# Side-Chain Requirements for a Minibinder Against a Hydrogenophaga Thioesterase Domain

The site poses a problem of mixed chemistry. Aliphatic and aromatic side chains lie close to charged groups and exposed backbone, on a surface built from helices, strands and loops. A binder must cover the nonpolar parts while compensating any polar group that it strips of water. The target is a thioesterase domain-containing protein from Hydrogenophaga sp. Root209, and the binder is a helical miniprotein of 78 residues. All structures and binding effects described here are computational predictions, not measurements.

Target sequence: MLEELGVELVQWRAGYCEMALPLAPRHLNRRGRVQGGVAATLLDAACGYAGLLSAADGVAADAATITLSVSYLRKLDQGRLRVIGRVTGEGRSIYFSSGELFAPDGSLAATAIGSFKKSTTTRAGETPC

Starting binder: GPITPEQQREFMRLIFQRIQRAQRAYYAGRISREELAEHLAELDRANDELEELPPREQSGFFRRFAPEEYRRAREAAQ

The predicted pose of the binder on its target:
């Protein structure tokens, strides 16, 4: 789905993910503005992917969104969008991320706060080393 | 030699494509949760290695890691 939408992965590190979307007509509503669902998808993806890599717990197999709260700050209509997700807090099976979506001119266009349920291949503390 | 900005974008496109392919395989039941995590860890290591390599070694690494995608990225840069 992300690939079909045209989303590009720019950077992916522990606790951090940056993605981009070159806008195309299919991303816009009939008024020429980016669909809210497209913006939310970008924020969800970056926030979720940011937590898949963890120095403390290893690589999570997947992450399911528990909550995502998006605040839309300005309209978007053209150019290349940029989204950053950052882990802001982490527990054993849940992590929290913040997201920022930027317009092509670098201004902040939307923000998000989300929580995610993760799984790993090895539980912390299950086998002492 | 060093990779170009276009080659860097193509490398990241490959990483992203492989993550999504592994995720689809997992949700389709073709691979286990453990296998998915191993695939993601391999991609994370490849991404880290490319970034940490001296610039002159980067294109050789990309070519060995993904020869077809490397070739396509060179053609796209023309």
């Amino acid at each position: 789905m992300l690939e079909e939408l045209g989303v590009e992965l720019v950077q992916w590190r522990a606790g951090y993910c940056e993605m981009a979307l070159p806008l195309a007509p299919r991303h816009l509503n009939r008024r020429g503005r980016v669909q809210g669902g497209v913006a939310a998808t970008l924020l969800d993806a970056a926030c979720g992917y940011a937590g898949l890599l963890s120095a403390a717990d290893g690589v999570a197999a997947d992450a399911a969104t528990i909550t995502l709260s998006v605040s839309y700050l300005r309209k978007l209509d053209q150019g290349r969008l940029r989204v950053i997700g950052r882990v802001t807090g982490e527990g054993r099976s849940i992590y929290f991320s913040s997201g920022e979506l930027f317009a092509p001119d670098g201004s902040l266009a939307a923000t998000a706060i989300g929580s995610f349920k993760k799984s790993t291949t090895t539980r912390a503390g299950e086998t002492p080393c | 030699g060093p990779i170009t900005p276009e080659q860097q974008r193509e490398f990241m496109r490959l990483i992203f494509q492989r993550i999504q392919r592994a995720q689809r395989a997992y949700y389709a039941g073709r691979i286990s949760r453990e296998e998915l995590a191993e695939h993601l860890a391999e991609l994370d290591r490849a991404n880290d290695e490319l970034e940490e390599l001296p610039p002159r070694e980067q294109s050789g690494f990309f070519r060995r890691f993904a020869p077809e995608e490397y070739r396509r990225a060179r053609e796209a840069a023309q």

The binder meets the target through helices 1 and 2. Each mutant is made from, and compared with, the current lead, which at first is the starting binder.

## 1. R33M on helix 2

The R33M mutant ranks worse than the current lead and is set aside. The binder's R33 lies against target loop residues A61 and S119, whereas the methionine mutant cannot be placed reliably on the target. Methionine keeps a long, flexible chain but lacks the charged tip, which may suit a loop surface rich in hydroxyl and backbone groups.

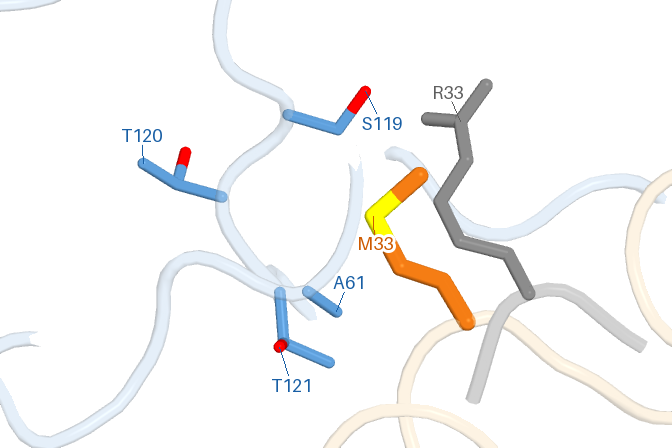
R33M is shown near target A61, S119, T120 and T121, with the old side chain gray, the new one orange and target residues blue, as in all close-ups. Only one of the repeated predictions is pictured each time, with dashes for its possible hydrogen bonds; only those that persist from model to model count as bonds in the text.

## 2. I19P on helix 1

I19P is predicted to diminish binding greatly. The binder's isoleucine rests against the aromatic rings of target W12 and Y49, and with proline no dependable binding arrangement emerges. Proline offers less nonpolar reach and lacks the amide hydrogen that a helix needs, so it probably harms both the packing and the helix itself. I19 stays.

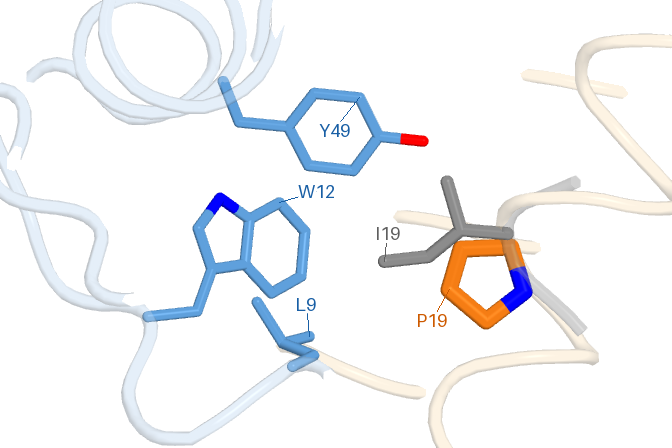
I19P is shown with target L9, W12 and Y49, the mutant overlaid on the earlier design's pose.

## 3. F16Y on helix 1

With F16Y, the design ranks far worse. The binder's F16 nestles among target L2, V7, E8, L9, M19 and Y49, a largely hydrophobic group, but the tyrosine mutant has no well-defined position on the target. The only addition is a hydroxyl, which suggests that this pocket has little room for it or cannot repay its loss of water. The lead keeps phenylalanine.

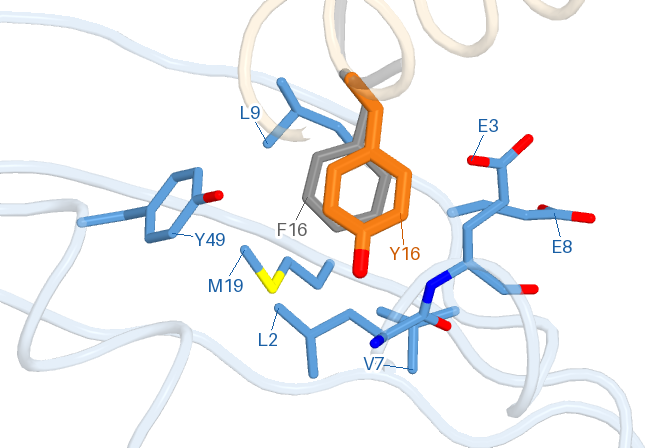
F16Y, superposed on the earlier design's pose, appears among target L2, E3, V7, E8, L9, M19 and Y49.

## 4. A37S on helix 2

A37S ranks worse and is not retained. The binder's alanine touches target A61 in a small nonpolar contact, and the placement of the serine mutant is uncertain. Serine is slightly larger, more polar and less favorable in a helix, and any of these differences could be responsible.

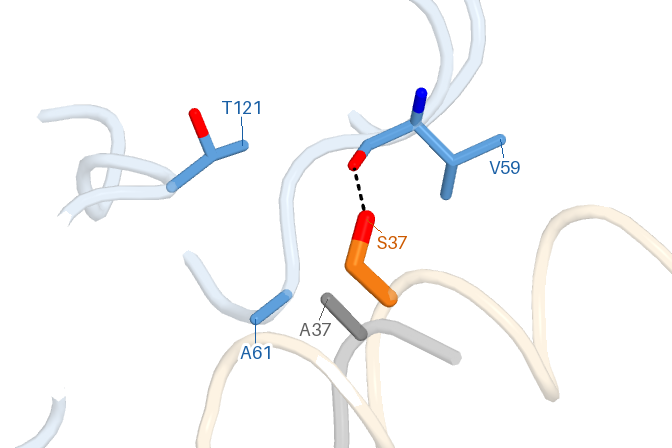
A37S is drawn beside target V59, A61 and T121.

## 5. Q20M on helix 1

Q20M leaves the ranking essentially unchanged, so the lead keeps glutamine. The binder's Q20 forms a hydrogen bond to the backbone of target E3, while methionine simply leans against that residue. Either the bond contributes little, or packing by a side chain of similar length makes up for it.

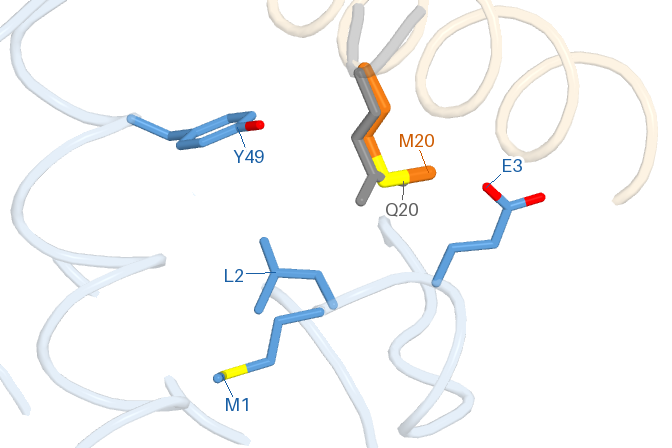
Q20M is shown with target M1, L2, E3 and Y49.

## 6. Q20N on helix 1

Predicted binding diminishes with Q20N, which is discarded. The mutant yields no trustworthy model of the complex, so the glutamine's bond to the backbone of target E3 has no identifiable replacement. Asparagine keeps the amide but is one methylene shorter and less suited to helices. Since methionine is tolerated, reach or helix preference seems to matter more than the amide.

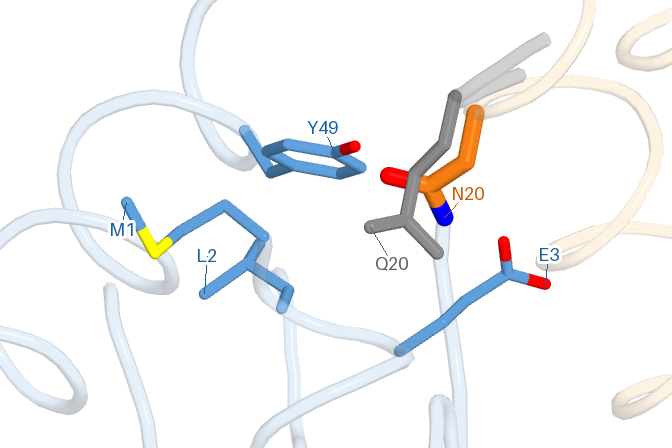
Q20N is shown with target M1, L2, E3 and Y49.

## 7. A37Y on helix 2

The A37Y mutant ranks far worse. Where the binder's alanine fits against target A61, tyrosine introduces a large ring, and the binder no longer settles into a reliable pose. Together with the serine result, this suggests that helix 2 passes close to the target loop and favors a small, nonpolar side chain. A37 remains.

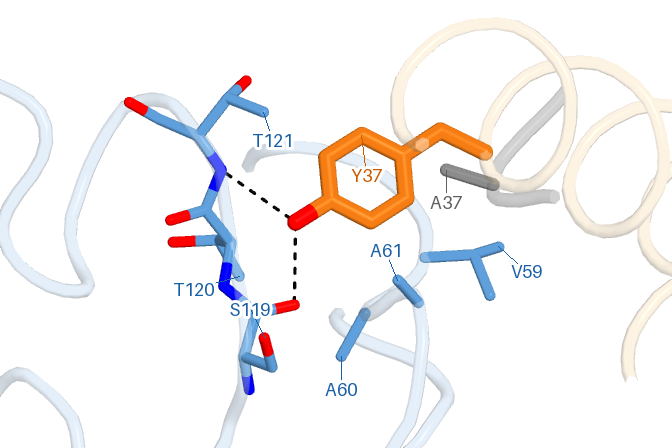
A37Y appears alongside target V59, A60, A61, S119, T120 and T121.

## 8. Q23R on helix 1

Q23R is predicted to boost binding greatly and becomes the current lead. The binder's glutamine forms a hydrogen bond with target Y49, whereas arginine makes a salt bridge with D62 in a target loop. Its length and positive charge suit an acidic partner, and the gain plausibly comes from replacing a neutral bond with a charge pair that ties helix 1 to this loop.

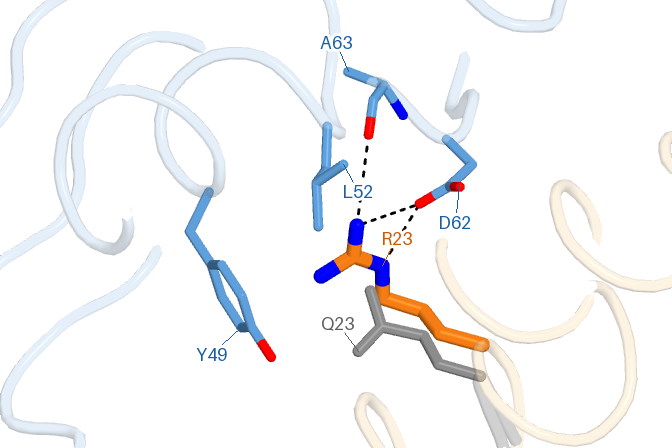
Q23R is drawn with target Y49, L52, D62 and A63.

## 9. F16K on helix 1

Against the new lead, F16K ranks far worse and is dropped. Phenylalanine fills the pocket lined by target L2, V7, L9, M19 and Y49, while the lysine mutant cannot be located with any certainty. Lysine removes the ring and brings a charge into mostly nonpolar surroundings. As with tyrosine, the likely lesson is that this pocket disfavors polar groups.

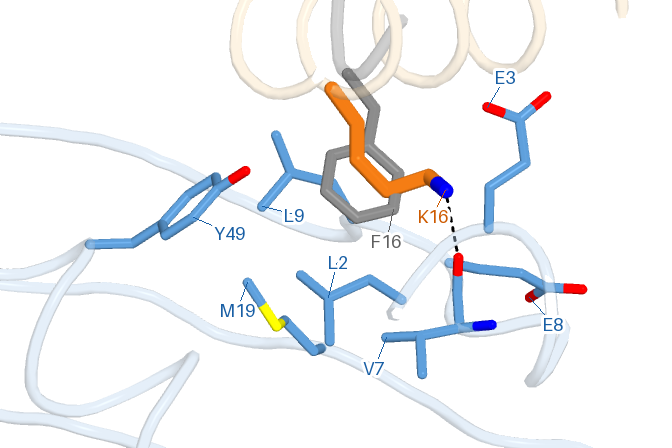
F16K is shown among target L2, E3, V7, E8, L9, M19 and Y49.

## 10. D44Y on helix 2

A large drop in predicted binding follows D44Y, so aspartate stays. The binder's D44 rests against target L53. Tyrosine keeps that contact, reaches W12 and A14, and forms a hydrogen bond with the A14 backbone. Elsewhere, binder R24 gains a salt bridge to target E3, but binder Y27 and R33 lose their packing against D62 and T120, respectively. The ring may shift the binder away from the target loops, a cost that richer local contacts do not offset.

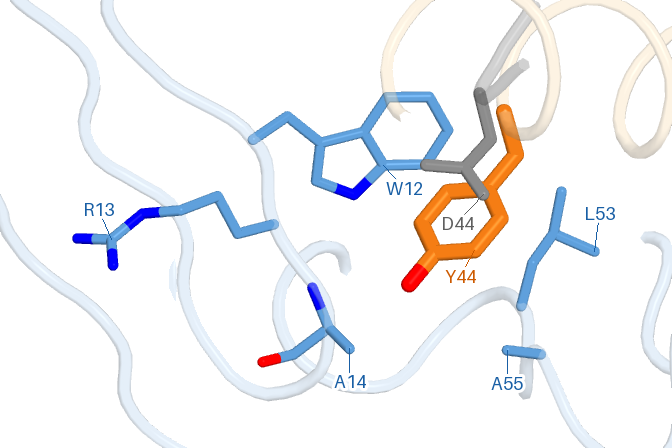
D44Y is shown near target W12, R13, A14, L53 and A55.

## 11. Y27R on helix 1

The Y27R mutant ranks better and takes over as the current lead, carrying Q23R with it. The binder's tyrosine lies against target D62 and forms a hydrogen bond with it. Arginine instead makes a salt bridge with D62 and a hydrogen bond to the backbone of A63. Nearby, binder R23 gains packing against target L52, and binder Y26 against D62 and S119. A guanidinium group can serve both a carboxylate and a backbone carbonyl, which probably explains its advantage.

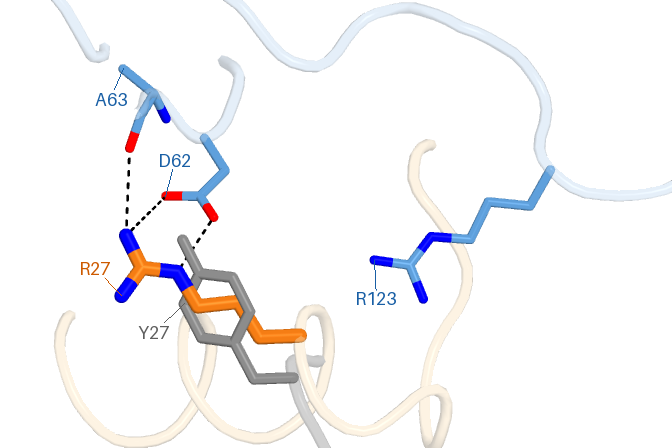
Y27R is drawn beside target D62, A63 and R123.

## 12. Q20M with R23 and R27 in place

On this lead, Q20M again ranks about the same and is not adopted. The binder's glutamine now only packs against target E3, and methionine does likewise. The amide appears dispensable for this contact, and a more hydrophobic chain brings no evident benefit.

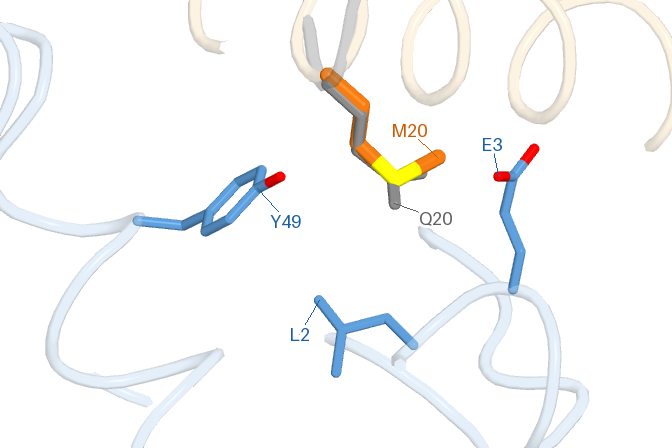
Q20M is shown with target L2, E3 and Y49.

## 13. R27N on helix 1

R27N sharply diminishes predicted binding, and the lead keeps arginine. The salt bridge to target D62 and the bond to the A63 backbone disappear, and asparagine finds no lasting partner. Binder R23 also loses its contacts with target L52 and A63, and Y26 its contact with D62. New packing on helix 2, by binder L36 on target A61 and L40 on V59, does not compensate. A short, neutral side chain seems unable to reach the loop or to support its neighbors there.

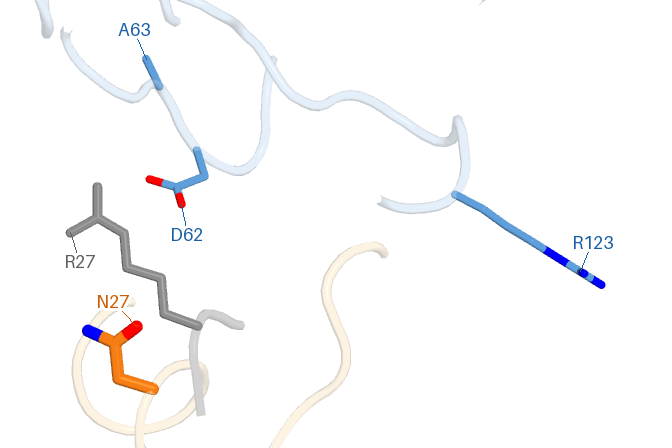
R27N is drawn beside target D62, A63 and R123.

## 14. E51D on helix 2

E51D makes no appreciable difference to the ranking and is not carried forward. In the current lead, the binder's E51 has no persistent target contact, whereas aspartate forms a salt bridge with target R13. This pair may be too exposed to water to contribute much, so a new salt bridge does not by itself imply a better design.

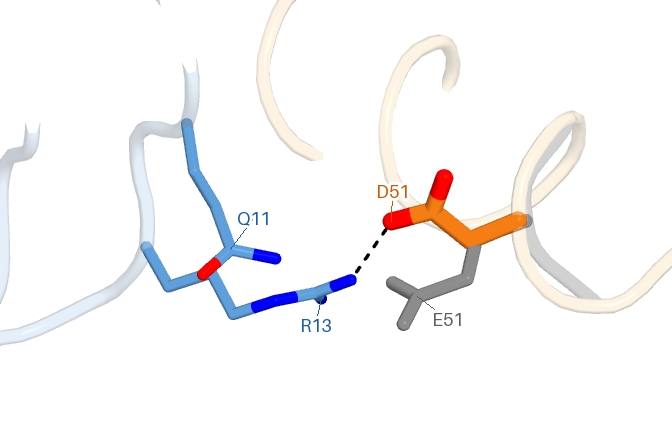
E51D appears with target Q11 and R13.

## 15. L43F on helix 2

With L43F the binder ranks worse, so leucine is retained. The binder's L43 only grazes target W12, and phenylalanine establishes no stable target contact. Binder L40 gains packing against target A61, while R27 loses its bond to the A63 backbone. The ring may disturb how the binder's helices sit together, although the contacts do not establish the cause.

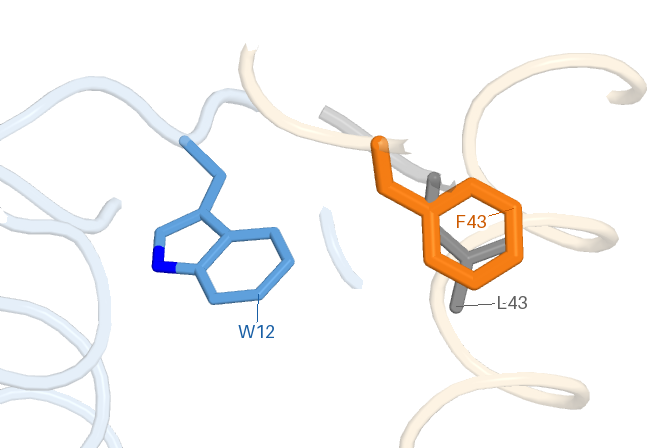
L43F is shown next to target W12.

## 16. Q20E on helix 1

The Q20E mutant ranks level with the current lead, which stays as it is. The binder's glutamine packs against target E3, while glutamate forms a hydrogen bond with Y49, and binder F16 loses contact with target M19. These changes may be minor or may cancel. Glutamine, methionine and glutamate differ in chemistry but share a reach and a helix preference that asparagine lacks.

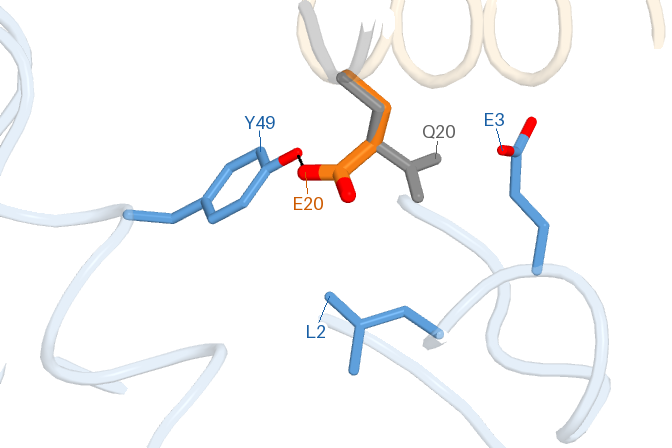
Q20E is shown with target L2, E3 and Y49.

## What the target favors in a binder

The best design carries Q23R and Y27R. It ranks far better than the starting binder, and its interface is predicted with confidence.

Final binder: GPITPEQQREFMRLIFQRIQRARRAYRAGRISREELAEHLAELDRANDELEELPPREQSGFFRRFAPEEYRRAREAAQ

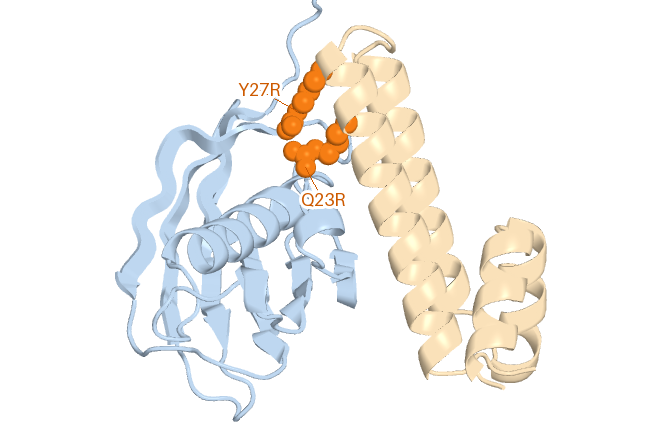
The whole final complex is shown with the target pale blue, the binder pale orange and the side chains that differ from the start as orange spheres.

The predictions favor a hydrophobic anchor and a positively charged patch on the binder's helix 1. Phenylalanine at 16 occupies the pocket of target L2, V7, L9, M19 and Y49, while isoleucine at 19 meets W12 and Y49. Arginines at 23 and 27 each pair with target D62 and bond to the A63 backbone. Position 20 accepts varied chemistry among longer, helix-friendly side chains.

On helix 2, the predictions favor arginine at 33, which bonds to the backbone of target T120, along with alanine at 37, leucine at 43 and aspartate at 44. Either acidic residue serves at 51. Binder M12, Y26, L36, L40 and N47 also touch the target, but their preferences are untested.

The predictions disfavor polar or charged groups at 16, proline at 19, asparagine at 20 or 27, methionine at 33, serine at 37, and aromatic rings at 37, 43 or 44. They favor designs that keep the hydrophobic pocket filled and the target's D62 loop engaged, and extra contacts elsewhere are no substitute for either.